# Mutations of a minibinder against a thioesterase domain-containing protein

Target sequence: MTQEKKEKILNRLNSWTTDNLGKTLDIVFTDVDDDSLTATMPVVPKVHQPYGILHGGASVALAETLGSCLSVIHVDLEKYAPVGTNINSNHLRAIRKGTVTGKARFIRKGTTLHVSEIEIRDEMGNLINHTTMTNTIMPKSKFE

Starting binder sequence: SRSPLVRVLERLAKENPQHAVRIVANFETGGRAPPLEDIDPGKARRALARFLRSVRRGGATYETIRREARRLLRELRS

This is the structural model for those sequences.
């Protein structure tokens, strides 16, 4: 993927984090390639669970955002809408602070179905969450 | 006309410069950088100010952001 194409995609994705959950979680997309997408999320009190560790639901929200956006950038949105239909997540390590990095990649990029894998890691590279996500690629003509 | 990415980074740099440094570093390292507690806040603020000035002057291209992220990391001496 060219540097110019990466910039166009990242600017588009980061423009979508206004007045929504992505802004609330301070998700920032930092890299994209032919089959992958990378983003960060700060671990700060607003994403803690009551005992002060990163809320598992916040990790899942990051993973879903990555998986959904990965499908969106690979689909002609004039004709199709990716729809999240399944997400499975395993929380593997507790953390309290820092910035986590999530990376989504395609396991399968089919015409009607995308399956992606999302790995979320702490600043030391430890895997803290592993997620698989299914997006159904729906024709927009079905809803007109 | 300002890049959406620059606007986000400017907002985050005001709220917590150490977190903003980590995010900027991610463009170059893919998530490996010094722990937040090891980054002096004053040094982080100054490095981010230089980073943002350079990105604004040179354009907020992916190449410029990555080059300036490398420069920022060298300034912080992780």
């Amino acid at each position: 993927m060219t540097q110019e194409k990466k910039e166009k995609i990242l600017n588009r994705l980061n423009s979508w984090t206004t007045d929504n959950l992505g802004k609330t979680l301070d998700i920032v997309f930092t890299d994209v390639d032919d089959d992958s997408l990378t983003a960060t999320m700060p671990v700060v009190p607003k994403v803690h669970q009551p005992y002060g560790i990163l809320h598992g639901g916040a990790s899942v929200a990051l993973a879903e955002t990555l998986g959904s956006c990965l499908s969106v950038i690979h689909v002609d949105l004039e004709k199709y809408a990716p729809v999240g239909t399944n997400i499975n997540s395993n929380h593997l390590r507790a953390i309290r602070k820092g910035t986590v990095t999530g990376k989504a990649r395609f396991i399968r990029k089919g015409t009607t179905l995308h399956v992606s894998e999302i790995e979320i890691r702490d600043e030391m590279g430890n895997l803290i969450n592993h997620t698989t996500m299914t997006n159904t690629i729906m024709p927009k003509s079905k809803f007109e | 006309s300002r890049s959406p990415l620059v606007r986000v980074l400017e907002r985050l740099a005001k709220e917590n410069p150490q977190h903003a440094v980590r995010i900027v570093a991610n463009f170059e390292t893919g998530g490996r950088a010094p722990p937040l507690e090891d980054i002096d806040p004053g040094k982080a603020r100054r490095a981010l100010a230089r980073f943002l000035r350079s990105v604004r002057r040179g354009g907020a291209t992916y190449e410029t952001i990555r080059r300036e992220a490398r420069r920022l990391l060298r300034e912080l001496r992780s």

The starting design, a 78-residue minibinder, met the thioesterase domain-containing protein mainly through three helices. Binder helix 1 lay against target N11, S15 and D26. Helix 2 crossed the target strands bearing V28, T30, T40 and T99 and reached E123, while helix 4 touched the target helix running through Q3 and L10. All structures and effects on binding were computed, not measured.

Each round modified the running best, initially the starting design. Mutations always refer to the binder.

## Round 1: I23V

Binder I23, in helix 2, packed against target V28. With I23V, the binder was predicted to bind better, and it became the running best. Valine kept the V28 contact, and binder R11 gained packing against target K23. The smaller branched side chain may have let the helix settle closer.

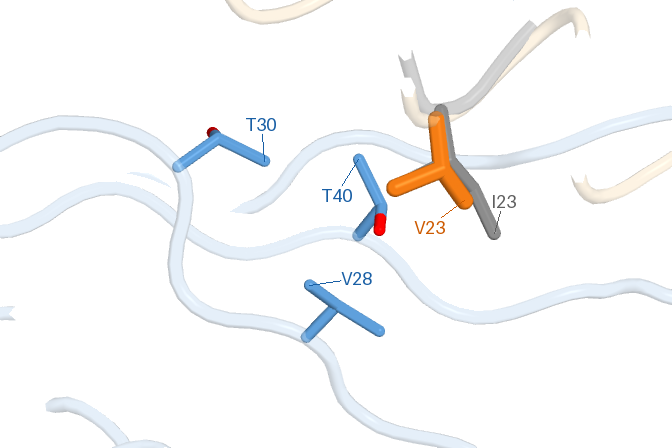
I23V beside target V28, T30 and T40, with the old side chain in gray, the new one in orange and target residues in blue. Only one of the repeated predictions is pictured each time, with dashes for its possible hydrogen bonds; the description keeps to bonds found in a majority of the models.

## Round 2: S3A+R11M+A33I

Binder S3 hydrogen-bonded to target N11, and loop residue A33 grazed target E123. R11, in helix 1, packed on target K23 and formed a salt bridge with D26. This variant was predicted to bind far more loosely and was discarded. No reliable pose emerged. Losing the hydroxyl and the positive charge could have mattered, but the mutations could not be separated.

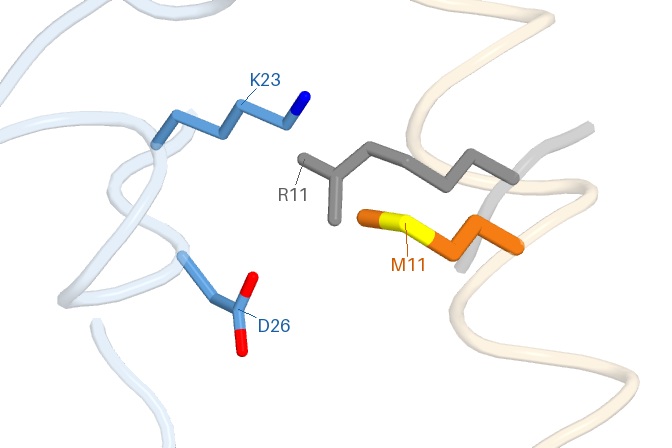
R11M with target K23 and D26.

## Round 3: H19Y

Binder H19, in helix 2, packed on target P42 and T99 and hydrogen-bonded to T99. Against the running best, H19Y sharply lowered predicted affinity and was not kept. The complex could not be placed with confidence, so no contacts explained why the larger ring fared poorly in this background.

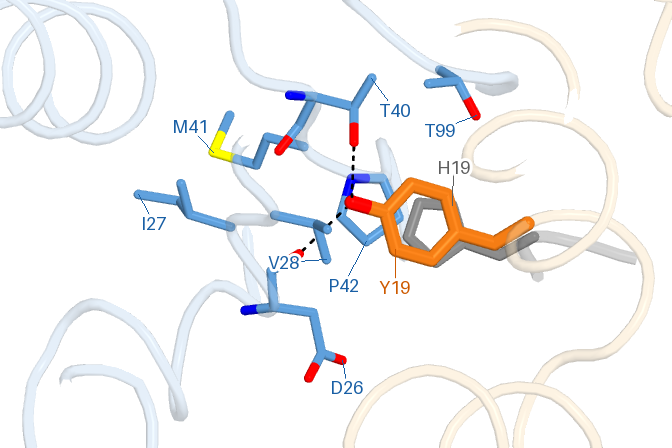
H19Y with target D26, V28, T40, P42 and T99.

## Round 4: A33M

Binder A33 made only marginal contact with target E123. With A33M, the modelled complex was far more stable, and the mutation was carried forward. Methionine packed on E123, and the two residues formed a backbone-to-backbone hydrogen bond. The long, flexible side chain probably helped hold the binder loop where the backbones could pair.

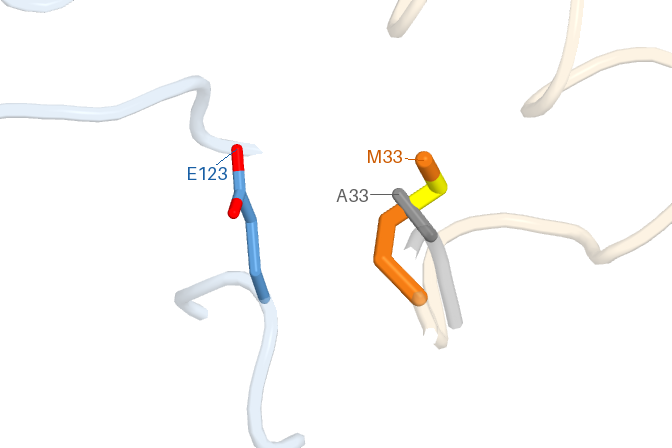
A33M with target E123.

## Round 5: S3T+P4V+T61S

Binder P4, in helix 1, packed on target N11 and S15, while loop residues S3 and T61 brushed target N11 and E7, respectively. The variant was predicted to be a much poorer binder and was dropped.

Binder T3 stayed marginal and S61 had no lasting contact. V4 added packing on target N14 and a backbone hydrogen bond to N11, and binder R66 bonded to target Q3. However, binder L5 lost its backbone bond to target N11, R11 its packing on target K23, and L12 its packing on target D26. Helix 1 may have shifted without the rigid proline, although P4V was not tested alone.

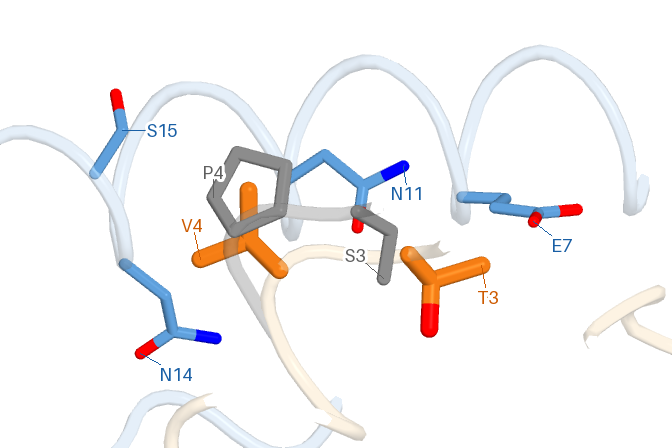
P4V and S3T with target E7, N11, N14 and S15.

## Round 6: L5I+H19Y+R32L

Binder L5, in helix 1, made a backbone hydrogen bond to target N11. H19 packed on target M41, P42 and T99 and bonded to T99, and loop residue R32 grazed target E123. Predicted affinity went up, and all three mutations joined I23V and A33M in the running best.

Binder I5 kept the backbone bond and packed on target L10, N11 and N14, and binder P4 also reached N14. L32 gained a hydrophobic partner in target M124. Y19 packed across target D26, V28, T40, M41, P42 and T99, with hydrogen bonds to the D26 and T40 backbones and the T40 side chain. No single mutation could be credited. Given round 3, tyrosine's effect seemed to depend on A33M, L5I or R32L being present.

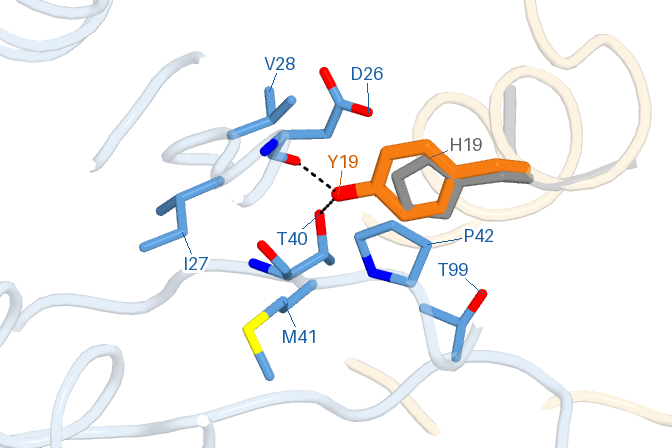
H19Y with target D26, V28, T40, M41, P42 and T99.

## Round 7: Y62E

Binder Y62, in helix 4, packed along target Q3, K6, E7 and L10 and hydrogen-bonded to D31. With Y62E, the binder was expected to bind far worse, and tyrosine was retained. The pose was uncertain. Glutamate probably forfeited the ring's packing while bringing negative charge near target E7 and D31.

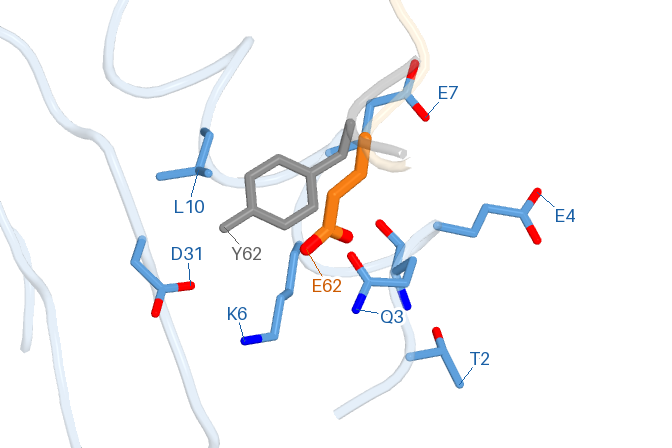
Y62E, overlaid on the earlier pose, with target Q3, K6, E7, L10 and D31.

## Round 8: R11A+L32A+T61R

Binder R11 contacted target K23 and D26, L32 packed on target M124, and T61 skimmed target E7. The variant was predicted to bind far more loosely and was set aside. It had no dependable pose. The alanines presumably removed a salt bridge and a hydrophobic contact, while the effect of T61R remained unknown.

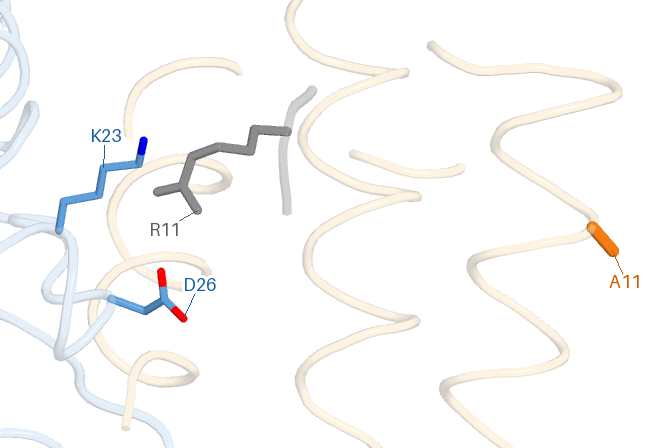
R11A, overlaid on the earlier pose, with target K23 and D26.

## Round 9: N26K

Binder N26, in helix 2, hydrogen-bonded to target T30 and T101 and packed on T30 and T40. N26K greatly lowered predicted affinity and was rejected. Lysine packed on all three threonines and kept the T101 bond, but lost the bond to T30. Binder P4, I5 and V8 also lost contacts with target N14, N11 and V28, respectively. The short amide, which both donates and accepts hydrogen bonds, apparently suited these hydroxyls better than a long cation.

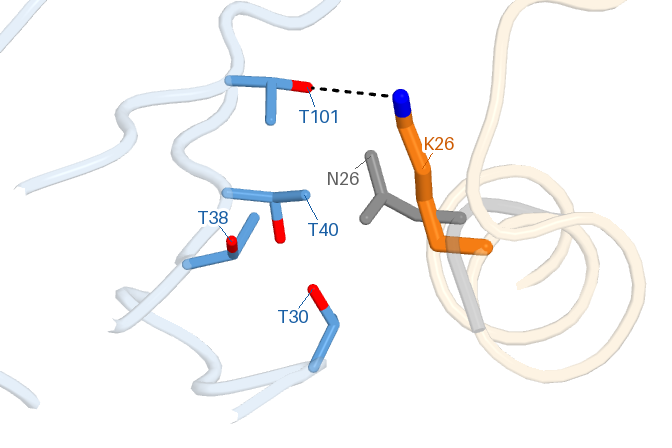
N26K with target T30, T38, T40 and T101.

## Round 10: F27L

Binder F27, in helix 2, packed on target T30. With F27L, the modelled complex was far less stable, so phenylalanine stayed. Leucine still touched T30, but binder I5 lost its packing on target L10 and N11 and its backbone bond to N11. The aromatic ring may therefore have helped position helix 1.

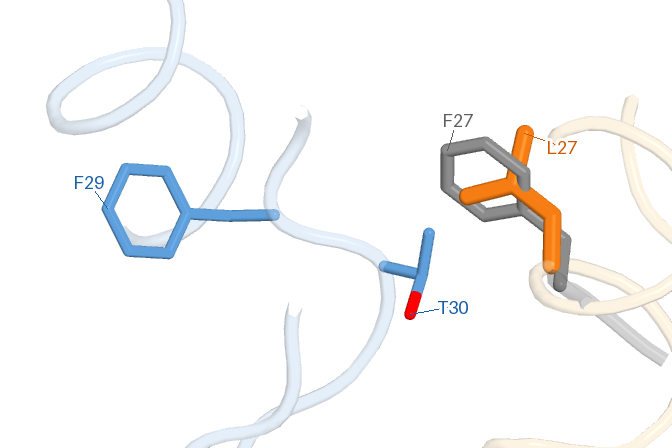
F27L with target F29 and T30.

## Round 11: I5F+L12K+V23N

Binder I5 lay against target L10, N11 and N14, L12 against target D26, and V23 against target V28. The variant was predicted to be a far poorer binder and was not adopted. No convincing pose was found. Crowding at position 5 and polar groups at two packing positions were all plausible causes.

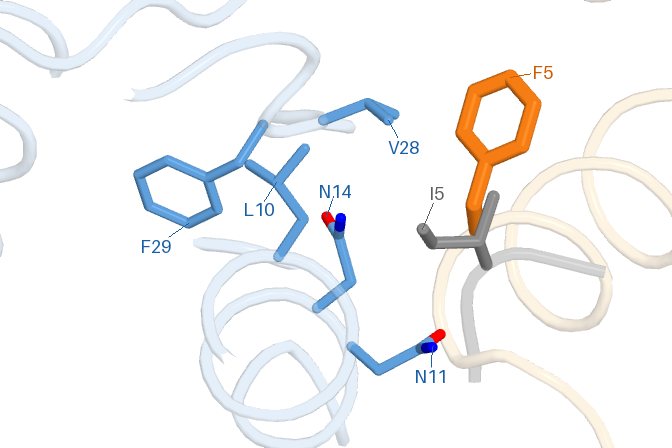
I5F, overlaid on the earlier pose, with target L10, N11 and N14.

## Round 12: Y19E

Binder Y19 spanned the target surface from D26 to T99, hydrogen-bonding to D26 and T40. Predicted affinity for Y19E fell steeply, and the running best was unchanged. The binding position was unresolved. Glutamate probably could not replace the ring's packing and would have placed an acid near target D26.

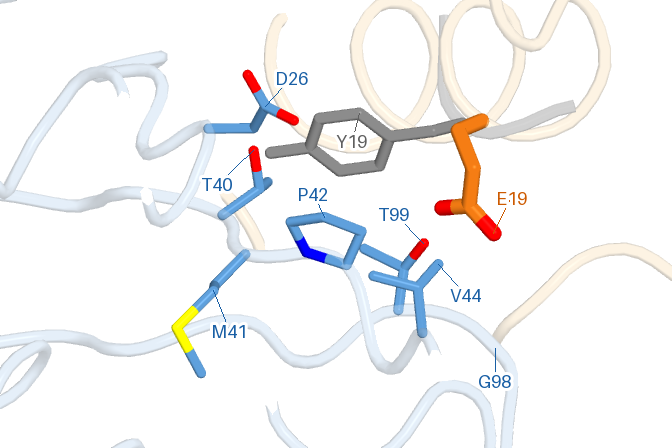
Y19E, overlaid on the earlier pose, with target D26, T40, P42 and T99.

## Round 13: V8N+Y19W+P35N

Binder V8, in helix 1, packed on target V28, Y19 occupied its site by target D26 and T40, and loop residue P35 grazed target E123. This binder was expected to bind far worse and was discarded.

Binder W19 packed only on target P42, without tyrosine's hydrogen bonds. N8 bonded to the target N14 backbone in place of packing on V28, N35 made no persistent contact, and I5 lost its backbone bond to target N11. Tryptophan may have been too bulky, though the other mutations could also have contributed.

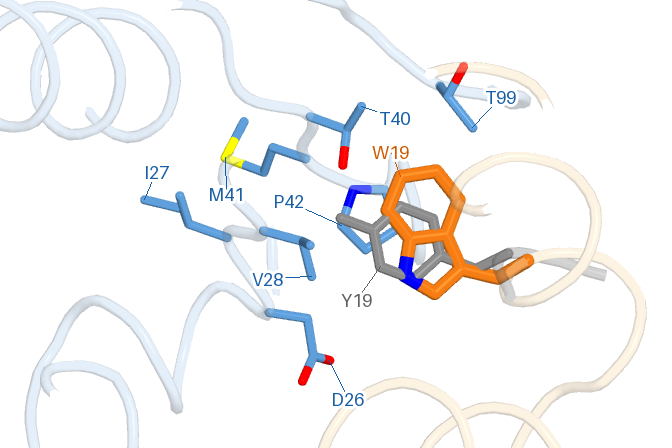
Y19W with target D26, V28, T40, P42 and T99.

## Round 14: Y62P

Binder Y62 rested on the target's N-terminal helix and bonded to target D31. The Y62P variant was predicted to bind far more loosely and was dropped. Its pose could not be trusted. Like glutamate, proline lacked the aromatic ring and hydroxyl, and it may also have distorted helix 4.

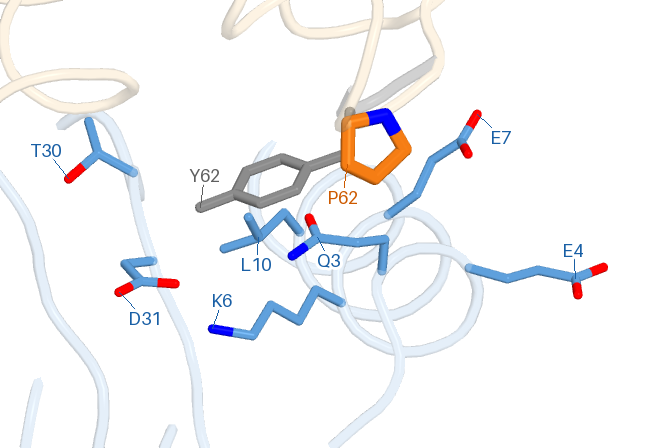
Y62P, overlaid on the earlier pose, with target Q3, K6, E7, L10 and D31.

## Round 15: Y19F

Binder Y19 combined broad packing with hydrogen bonds to target D26 and T40. Relative to the running best, Y19F greatly reduced predicted affinity and was not kept. No well-defined complex resulted. Because only the hydroxyl was removed, its hydrogen bonds probably helped anchor the ring in this background.

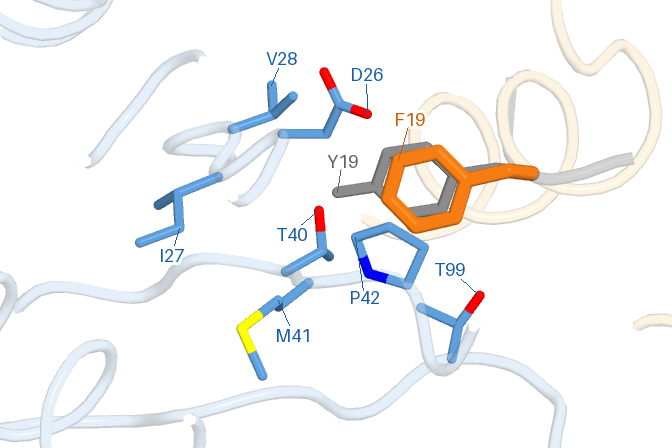
Y19F, overlaid on the earlier pose, with target D26, V28, T40 and P42.

## Round 16: I5F+R11Y+F27M

Binder I5 contacted target L10, N11 and N14, R11 paired with target D26, and F27 packed on target T30. With these mutations, the modelled complex was far less stable, and none was retained. The pose was unreliable. A bulkier residue at position 5, the missing charge at 11 or the missing ring at 27 could each have contributed.

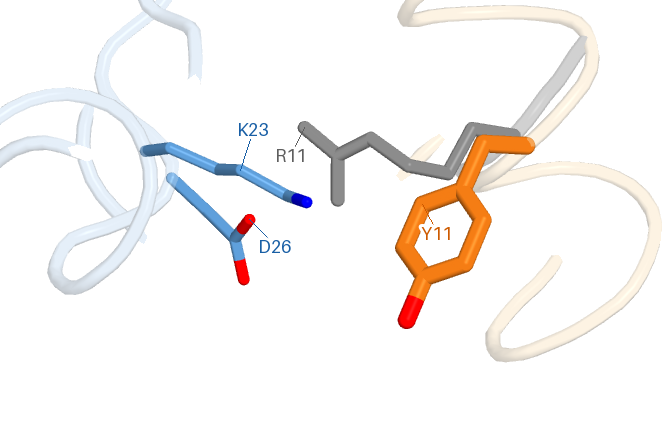
R11Y, overlaid on the earlier pose, with target K23 and D26.

## Round 17: G30E

Binder G30, in the loop after helix 2, only grazed target T101. G30E was predicted to give a much poorer binder, and glycine was retained. No credible pose was obtained, and the faint original contact did not explain the loss. The loop may require a backbone conformation that favors glycine.

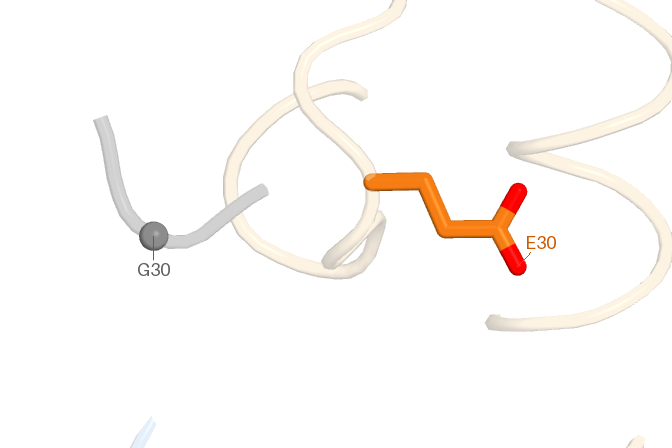
G30E, overlaid on the earlier pose, with no target residue near enough to be drawn.

## Round 18: R11Q+L32V+E37D

Binder R11 formed the salt bridge with target D26, and L32 packed on target M124. Loop residue E37 packed on target K97 and lay near the like-charged E123. Predicted affinity dropped sharply, and the variant was rejected. Its placement was uncertain. Neutral glutamine could not form the salt bridge, and the shorter valine and aspartate may have fallen short of their partners.

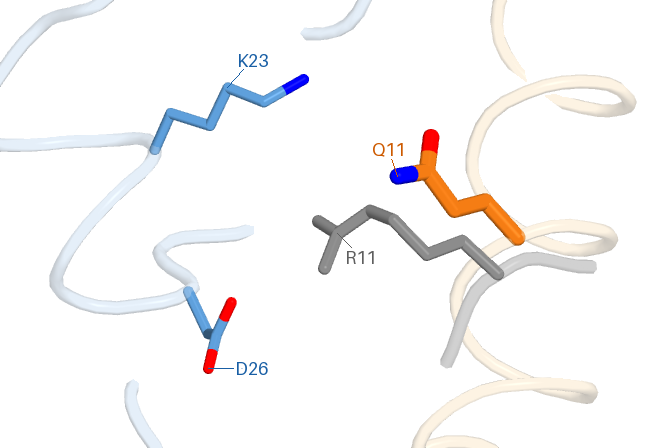
R11Q with target K23 and D26.

## Round 19: Y19R+M33A+Y62R

Binder Y19 bonded to target D26 and T40, M33 paired with target E123, and Y62 lay along the target's N-terminal helix. The binder was expected to bind far worse with these mutations, which were discarded. No reliable pose remained, probably because both tyrosines and the packing of M33 were lost together.

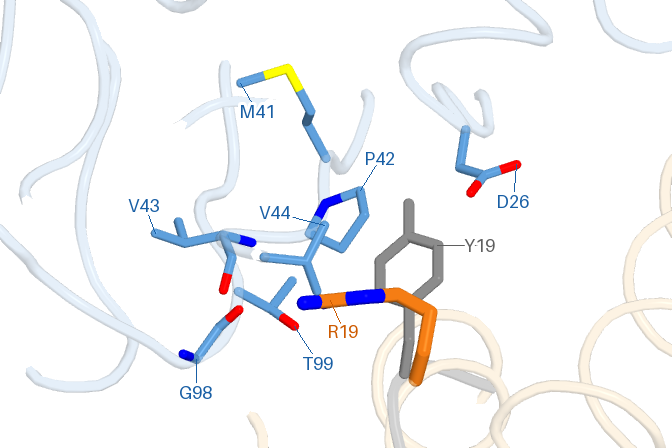
Y19R, overlaid on the earlier pose, with target D26, M41, P42 and T99.

## Final design

The best design came from round 6 and carried L5I+H19Y+I23V+R32L+A33M. It had a confidently modelled interface and was predicted to bind far better than the starting design.

Final binder sequence: SRSPIVRVLERLAKENPQYAVRVVANFETGGLMPPLEDIDPGKARRALARFLRSVRRGGATYETIRREARRLLRELRS

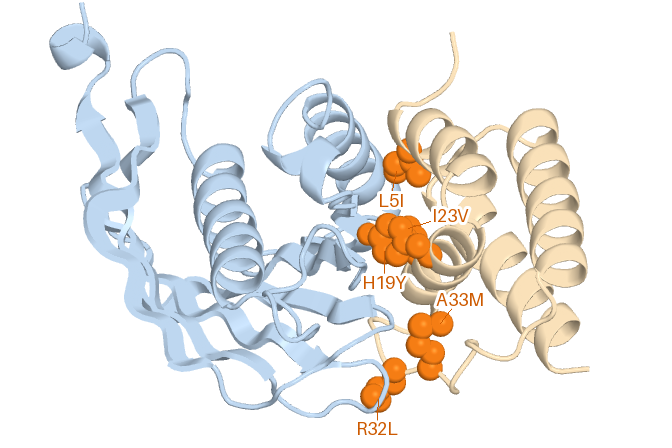
The final complex, with the target in pale blue, the binder in pale orange and side chains that differ from the start as orange spheres.

## What the predictions favor for this target

The predictions favored tyrosine at binder positions 19 and 62, each combining ring packing with hydrogen bonding: Y19 at target D26 and T40, and Y62 at the target's N-terminal helix and D31. The preference for Y19 depended on context, since H19Y fared far worse in the design carrying only I23V.

In helix 2, they favored a small hydrophobic valine at 23 against target V28, a short amide at 26 between target T30 and T101, and an aromatic ring at 27. In the following loop, they favored glycine at 30 and methionine at 33 against target E123.

Support was less direct for binder P4 and I5 near target N11, V8 on target V28, R11 and L12 at target D26, and L32 on target M124, because these positions changed only in combinations. The salt bridge from binder R22 to target E123 was never tested.

The predictions argued against removing the hydroxyl of Y19, replacing either tyrosine with an acid, and introducing proline at 62, lysine at 26, leucine at 27 or glutamate at 30. Variants that kept a local contact but loosened helix 1 from the target were also predicted to bind far more weakly.